Designing a minibinder against a Sinobacterium glutaredoxin

The target is a glutaredoxin from Sinobacterium, or possibly one domain of it, and belongs to a family of small redox proteins. The site takes in an exposed strand, the loops on either side of it and parts of the neighbouring helices.

Target sequence: MLKITLYSADKCPHCKSAKAFLKQRKLAFVELNVDRNRRAAKELQRLGARGLPFIVIGQQSLSGFDVKKLERMIASQQR

Our starting binder has 91 residues: GEEEEEEGEGEWEREVRRIFRRQSRDFADNVELEPEEEEELRREVRRAERRIIRRLRRRRRRLDDDDIDDMQAELRDLLLNFMDRLARRRR

Here is the predicted structure of the unmutated complex.
Amino acid sequence: MLKITLYSADKCPHCKSAKAFLKQRKLAFVELNVDRNRRAAKELQRLGARGLPFIVIGQQSLSGFDVKKLERMIASQQR
Amino acid sequence: GEEEEEEGEGEWEREVRRIFRRQSRDFADNVELEPEEEEELRREVRRAERRIIRRLRRRRRRLDDDDIDDMQAELRDLLLNFMDRLARRRR
Repeated sequence: MLKITLYSADKCPHCKSAKAFLKQRKLAFVELNVDRNRRAAKELQRLGARGLPFIVIGQQSLSGFDVKKLERMIASQQR
Repeated sequence: GEEEEEEGEGEWEREVRRIFRRQSRDFADNVELEPEEEEELRREVRRAERRIIRRLRRRRRRLDDDDIDDMQAELRDLLLNFMDRLARRRR
């Protein structure tokens, strides 16, 4: 099982799309809402995220929701 | 003076529970837990809630931003460890 962390916010349509994508593919994830989790907000800044959603899978990360990039990240971690 | 904590603690205790239950419910939905797994998670979350409430109650002060940050980090660790255990079990 992949360890996926999704940094999100309350007013974030692309975050909603990212969650739907992960759920549709039956991929487990932990959501960290930066509006309700100050440490997550600090982590987001330290990680150099360019925006939300910010998705971490293993050693790789993605700023923004991009289906093709996310699929490639997942495949590279899963084999 | 120091006063009885029940009135102030009631509010922050509810906030601790609200934080834990929201995030754990989101996790349970995201992972699609089986009933036994969901019950197991619920027990671990409640245990963590009680531990944290007891720790904070001992300090006899109001919940601050650092406390909230620490709680959410502990909850994240709990959820990630739970996910890791599920992965081993489902192999």

The binder faces the site with its first and third helices. A script chooses the mutations, and each candidate is compared with the parent sequence, the best design so far. Every structure and effect here comes from computed predictions of the interface, and none is measured.

1. How does leucine 79 to glutamate look for binding? Promising: predicted binding improves. In the binder's third helix, Leu79 rests against the target's Val30, whereas Glu79 has no steady partner. Elsewhere, the binder's Asn30 gains a hydrogen bond to the target's Glu31, and its Asp69 loses one to the backbone of the target's Arg39. Extra negative charge may suit a site rich in lysine and arginine, though the local contacts do not explain the gain. We keep Glu79.

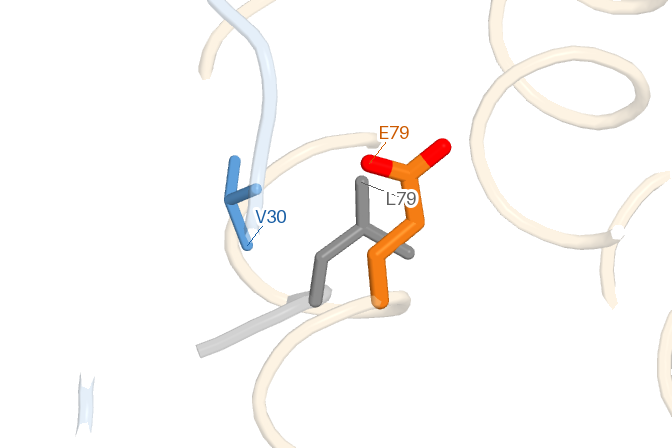
Leucine 79 to glutamate beside the target's Val30, with the old side chain gray, the new one orange and target residues blue. These views use one predicted model apiece and draw its polar contacts as dashes; the text goes by what most predictions agree on, which may be fewer bonds.

2. Does binding rise after asparagine 30 to tryptophan and glutamate 32 to tryptophan? No, it is predicted to fall steeply, and the binder has no reliable placement. In the parent sequence, Asn30 of the first helix lies against the target's Phe29 and hydrogen-bonds to its Glu31, while Glu32, in the following loop, forms a salt bridge with the target's Lys26. Bulky rings are probably poor substitutes for these polar links, but we cannot divide the blame.

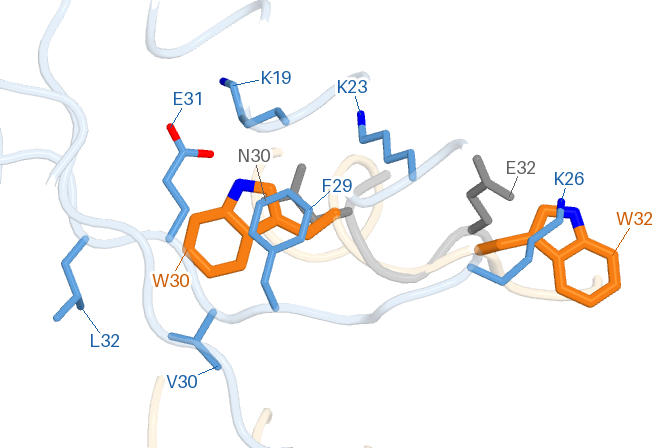
Asparagine 30 and glutamate 32 to tryptophan, laid onto the parent's pose near the target's Lys26, Phe29 and Glu31.

3. Does the binder bind the target better with arginine 22 to serine and asparagine 30 to histidine? No, much worse by prediction, with no trustworthy arrangement of the complex. The binder's Arg22, in the first helix, leans on the target's Arg36 despite their like charges. Serine would remove the repulsion but probably the packing too, and histidine may not reproduce the hydrogen bond of Asn30. Either could be responsible.

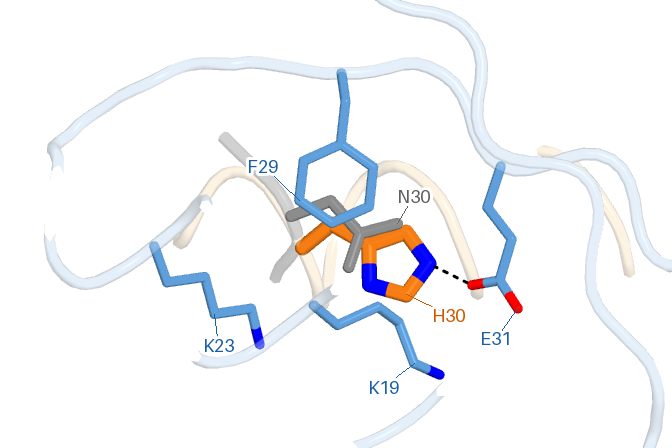
Asparagine 30 to histidine, with the target's Lys19, Lys23, Phe29 and Glu31.

4. Could leucine 80 to histidine weaken the interaction with the target? Yes, it likely weakens it greatly, leaving the binder's position uncertain. Leu80, on the binder's third helix, covers the target's Val30. A polar ring may be a poor replacement in this particular sequence, but without a dependable structure the cause stays open.

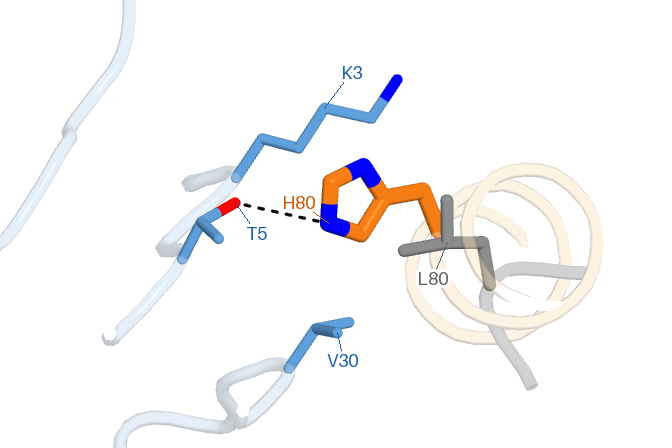
Leucine 80 to histidine, with the target's Lys3, Thr5 and Val30.

5. Would aspartate 29 to methionine and alanine 73 to valine tighten or loosen the grip on the target? Loosen it considerably, the prediction says, and no convincing complex emerges. The binder's Asp29, in the first helix, only grazes the target's Lys23, and its Ala73, in the third, only grazes the target's Arg39. Such light contacts explain little, although both mutations put greasy groups beside positive charges.

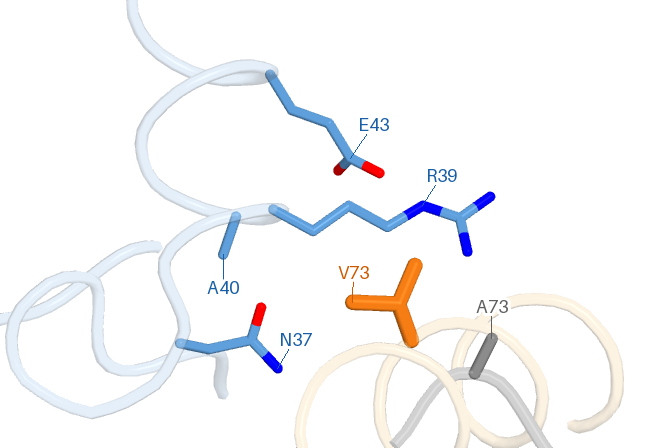
Alanine 73 to valine, with the target's Asn37, Arg39 and Glu43.

6. How do valine 31 to asparagine and leucine 80 to isoleucine look for binding? Very promising: computed binding improves greatly. Like the valine before it, Asn31 in the binder's first helix sits against the target's Ala28, but it adds a hydrogen bond to the backbone of the target's Phe29. Ile80 has less contact with the target's Val30 than leucine did, and the binder's Glu32 now rests on the target's Lys23. An amide suits exposed backbone, so the new bond is a plausible cause, though this pair cannot prove it. Both mutations are carried forward.

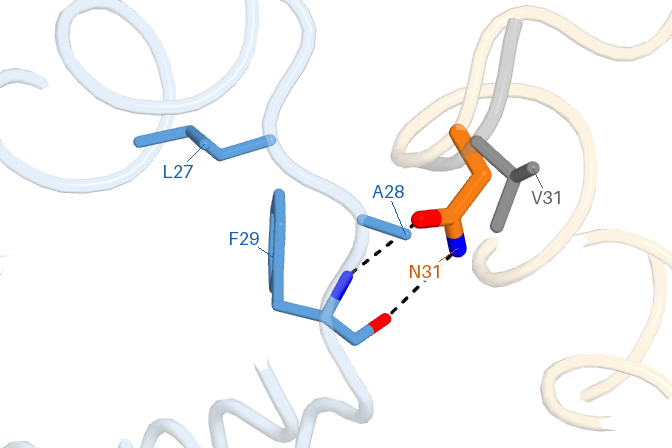
Valine 31 to asparagine, with the target's Leu27, Ala28 and Phe29.

7. Does binding rise after arginine 22 to methionine and aspartate 69 to histidine? No, modelled binding falls sharply, and the binder shifts. Met22 lies against the target's Arg36 and Asn37. In the third helix, Asp69 packs against the target's Arg38 and Arg39 and pairs with the charge of Arg38, but His69 hydrogen-bonds to the target's Glu43 instead. The binder's Ile19 and Gln23 find new contacts, while its Glu32 and Asp65 lose existing ones. Giving up an acid that faces arginines probably hurts, though methionine may contribute.

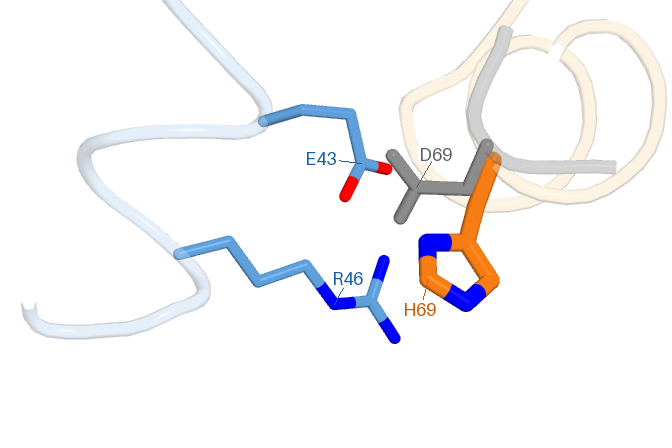
Aspartate 69 to histidine, with the old binder laid onto the new pose beside the target's Glu43 and Arg46.

8. Does the binder bind the target better with asparagine 31 to aspartate and isoleucine 80 to leucine? No, it is expected to bind far worse, and its placement becomes unreliable. Aspartate has nearly the shape of asparagine but cannot donate a hydrogen bond from its side chain, which may cost the link to the backbone of the target's Phe29. The return to leucine near the target's Val30 could also matter.

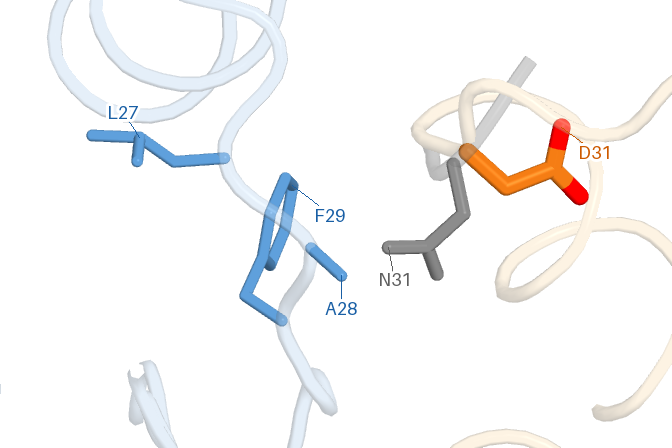
Asparagine 31 to aspartate, laid onto the parent's pose beside the target's Ala28 and Phe29.

9. Could asparagine 30 to isoleucine weaken the interaction? Yes, it likely weakens it severely, and no credible binding arrangement is found. Here the binder's position 30 changes alone. Isoleucine might still lie against the target's Phe29, but its side chain cannot hydrogen-bond to the target's Glu31, which suggests that packing is not enough.

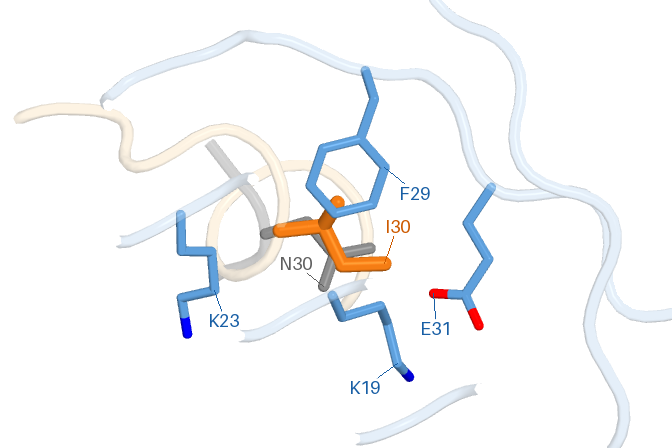
Asparagine 30 to isoleucine, laid onto the parent's pose near the target's Phe29 and Glu31.

10. Would aspartate 29 to asparagine and alanine 73 to isoleucine tighten or loosen the grip? Loosen it a great deal, according to the model. The binder's Asp29 now has a backbone hydrogen bond with the target's Lys23, which Asn29 merely brushes. Ile73 makes fuller contact with the target's Arg39 than alanine does, yet offers nothing to its charge. The lost bond and lost acid may outweigh that packing, or isoleucine may itself be unwelcome.

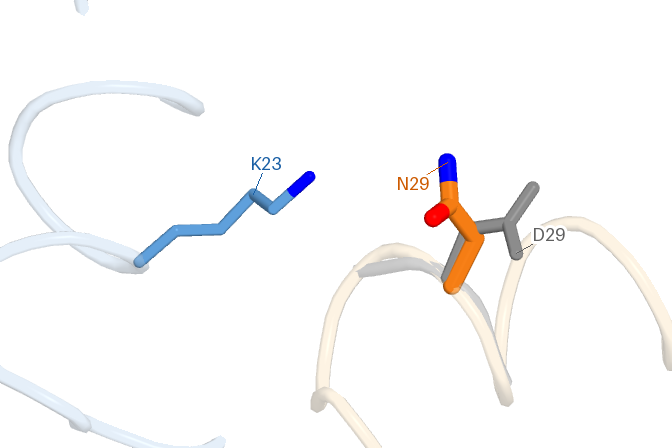
Aspartate 29 to asparagine beside the target's Lys23.

11. How does asparagine 30 to tyrosine look for binding? Poor: predicted binding deteriorates badly, with no dependable pose. Tyrosine can donate a hydrogen bond, but from the far end of a large ring. The binder's position 30 seems to need the right reach as well as polarity to serve the target's Phe29 and Glu31 together.

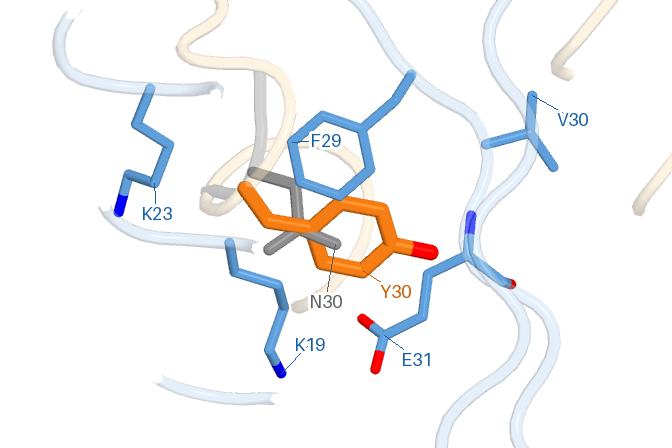
Asparagine 30 to tyrosine, laid onto the parent's pose near the target's Phe29, Val30 and Glu31.

12. Does binding rise after glutamine 72 to asparagine? Yes, computed binding rises. In the binder's third helix, either amide hydrogen-bonds to the backbone of the target's Arg36 and rests on its Asn37. Elsewhere, the binder's Asp26 no longer sits close to the like charge of the target's Glu31. That relief may help, as may making the same bond with a shorter, less flexible side chain. Asn72 joins the parent sequence.

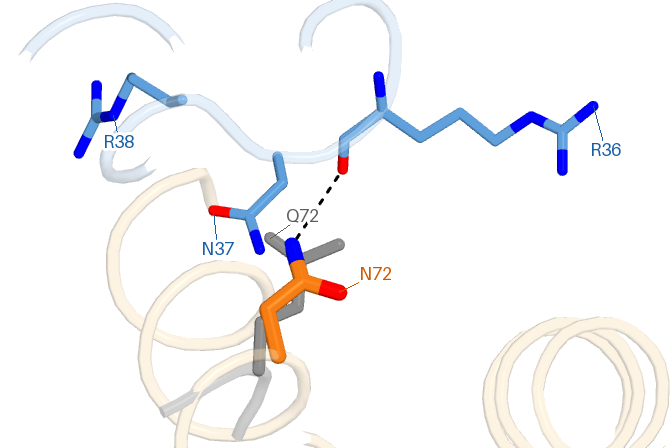
Glutamine 72 to asparagine, with the target's Arg36, Asn37 and Arg38.

13. Does the binder bind the target better with alanine 73 to aspartate and methionine 83 to alanine? Yes, the prediction is better. Asp73 turns a glancing contact with the target's Arg39 into packing and a salt bridge. Farther along the third helix, Ala83 gives up most of methionine's contact with the target's Ala28, Phe29 and Val30. The binder's Glu79 settles on the target's Val30 and its Arg88 on the target's Met1, while its Asn31 leaves the target's Ala28. Charge pairing is an attractive explanation, but the smaller residue may also improve the fit. We keep both.

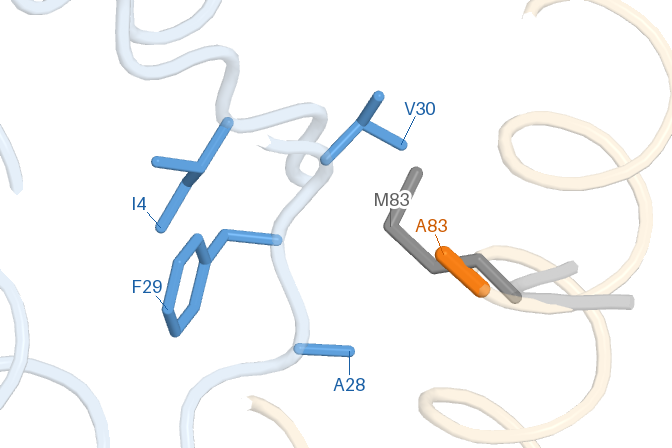
Methionine 83 to alanine, with the target's Ala28, Phe29 and Val30.

14. Could isoleucine 80 to histidine and alanine 87 to glutamine weaken the interaction? Unlikely; it is expected to stay similar. Both parent residues, on the third helix, make only faint contact. His80 packs against the target's Lys3, Thr5 and Val30 and hydrogen-bonds to Thr5, while Gln87 lies on the target's Met1 and Ala28. The binder's first helix also gains contacts, but its Asn72 loses the bond to the target's Arg36, perhaps cancelling the gains. Compare candidate 4: the effect of histidine at 80 apparently depends on the surrounding sequence. The parent sequence stays.

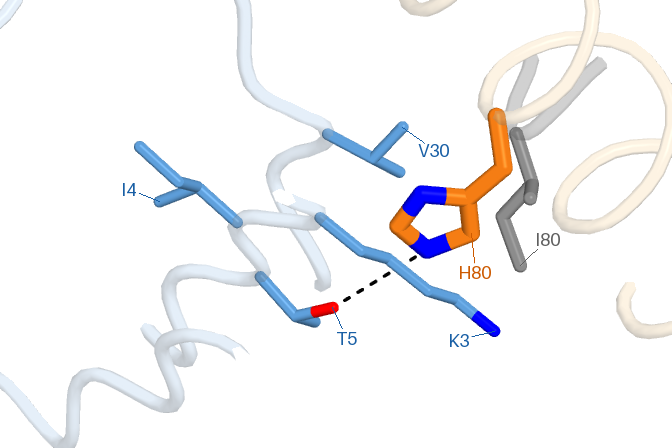
Isoleucine 80 to histidine, with the target's Lys3, Thr5 and Val30.

15. Would arginine 22 to leucine and alanine 87 to valine tighten or loosen the grip? Loosen it markedly, by prediction. Leu22 scarcely reaches the target's Arg36, while Val87 packs against the target's Met1 and the binder's Glu32 regains its salt bridge with the target's Lys26. Arginine's packing may be worth more than its repulsion costs, though valine, which is less comfortable in helices than alanine, could share the blame.

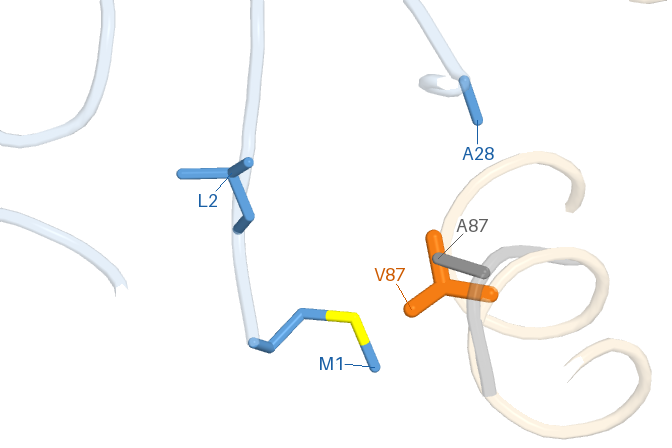
Alanine 87 to valine, with the target's Met1, Leu2 and Ala28.

16. How do asparagine 30 to glutamine and aspartate 84 to methionine look for binding? Poor: modelled binding deteriorates greatly, and the complex is uncertain. Glutamine keeps the amide but adds a carbon, possibly misplacing it relative to the target's Glu31. Asp84, on the binder's third helix, hardly meets the target's Met1, but we cannot assume that replacing it is harmless.

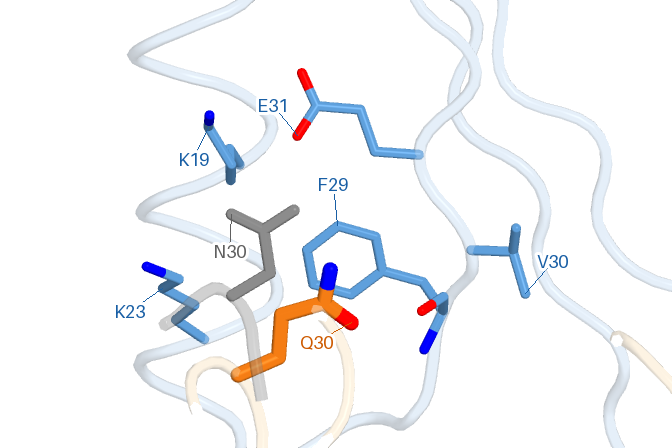
Asparagine 30 to glutamine, with the target's Phe29, Val30 and Glu31.

17. Does binding rise after asparagine 31 to isoleucine? No, predicted binding falls a long way. Ile31 packs against the target's Ala28 and Phe29 but loses the hydrogen bond to the Phe29 backbone. Since this mutation comes alone, it supports the inference that the bond is worth more here than hydrophobic contact.

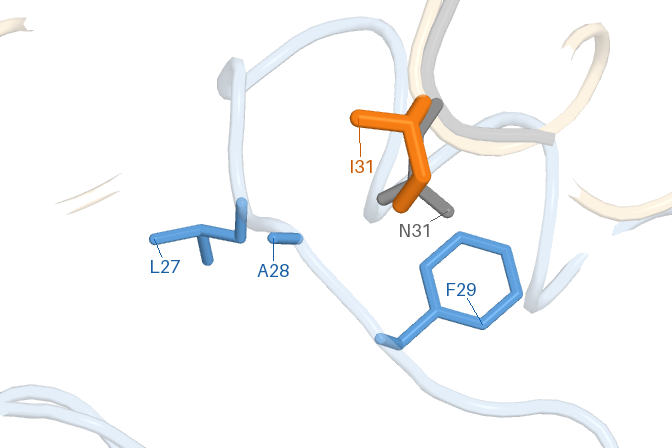
Asparagine 31 to isoleucine, with the target's Leu27, Ala28 and Phe29.

The best design overall is candidate 13, which carries Asn31, Asn72, Asp73, Glu79, Ile80 and Ala83. It is predicted to bind far better than the start, with a confidently modelled interface.

Final sequence: GEEEEEEGEGEWEREVRRIFRRQSRDFADNNELEPEEEEELRREVRRAERRIIRRLRRRRRRLDDDDIDDMNDELRDLEINFADRLARRRR

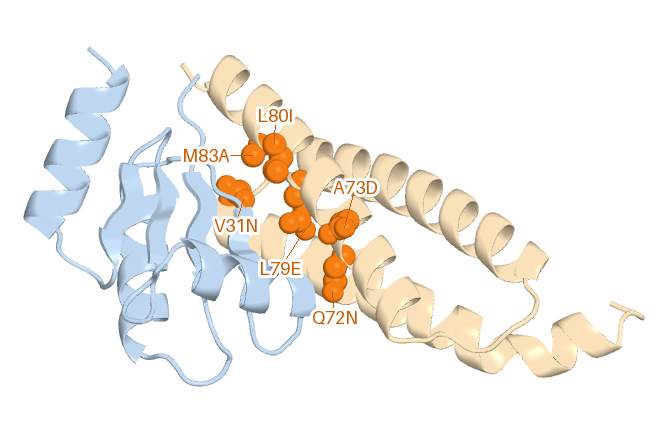
The whole final complex, with the target pale blue, the binder pale orange and the side chains that differ from the start as orange spheres.

So what does this target want? The predictions favor short amides at three binder positions: Asn30 against the target's Phe29 and Glu31, Asn31 at the backbone of the target's Phe29, and Asn72 at the backbone of its Arg36. They also favor acids facing the target's Arg38 and Arg39, supplied by the binder's Asp65, Asp66, Asp69, Asp70 and Asp73, with its Arg76 pairing with the target's Glu43. Several of these charged positions are never varied, so their value is inferred from contacts. Near the target's Val30, modest packing from the binder's Glu79, Ile80 and Ala83 appears sufficient.

The predictions argue against bulky or greasy replacements for the binder's Asn30 and Asn31. Less firmly, because the mutations come in pairs, they discourage removing its Arg22, Asp29 or Asp69, or placing a branched hydrophobic residue at 73. On this surface they favor well-placed hydrogen bonds and matched charges over simply adding contact.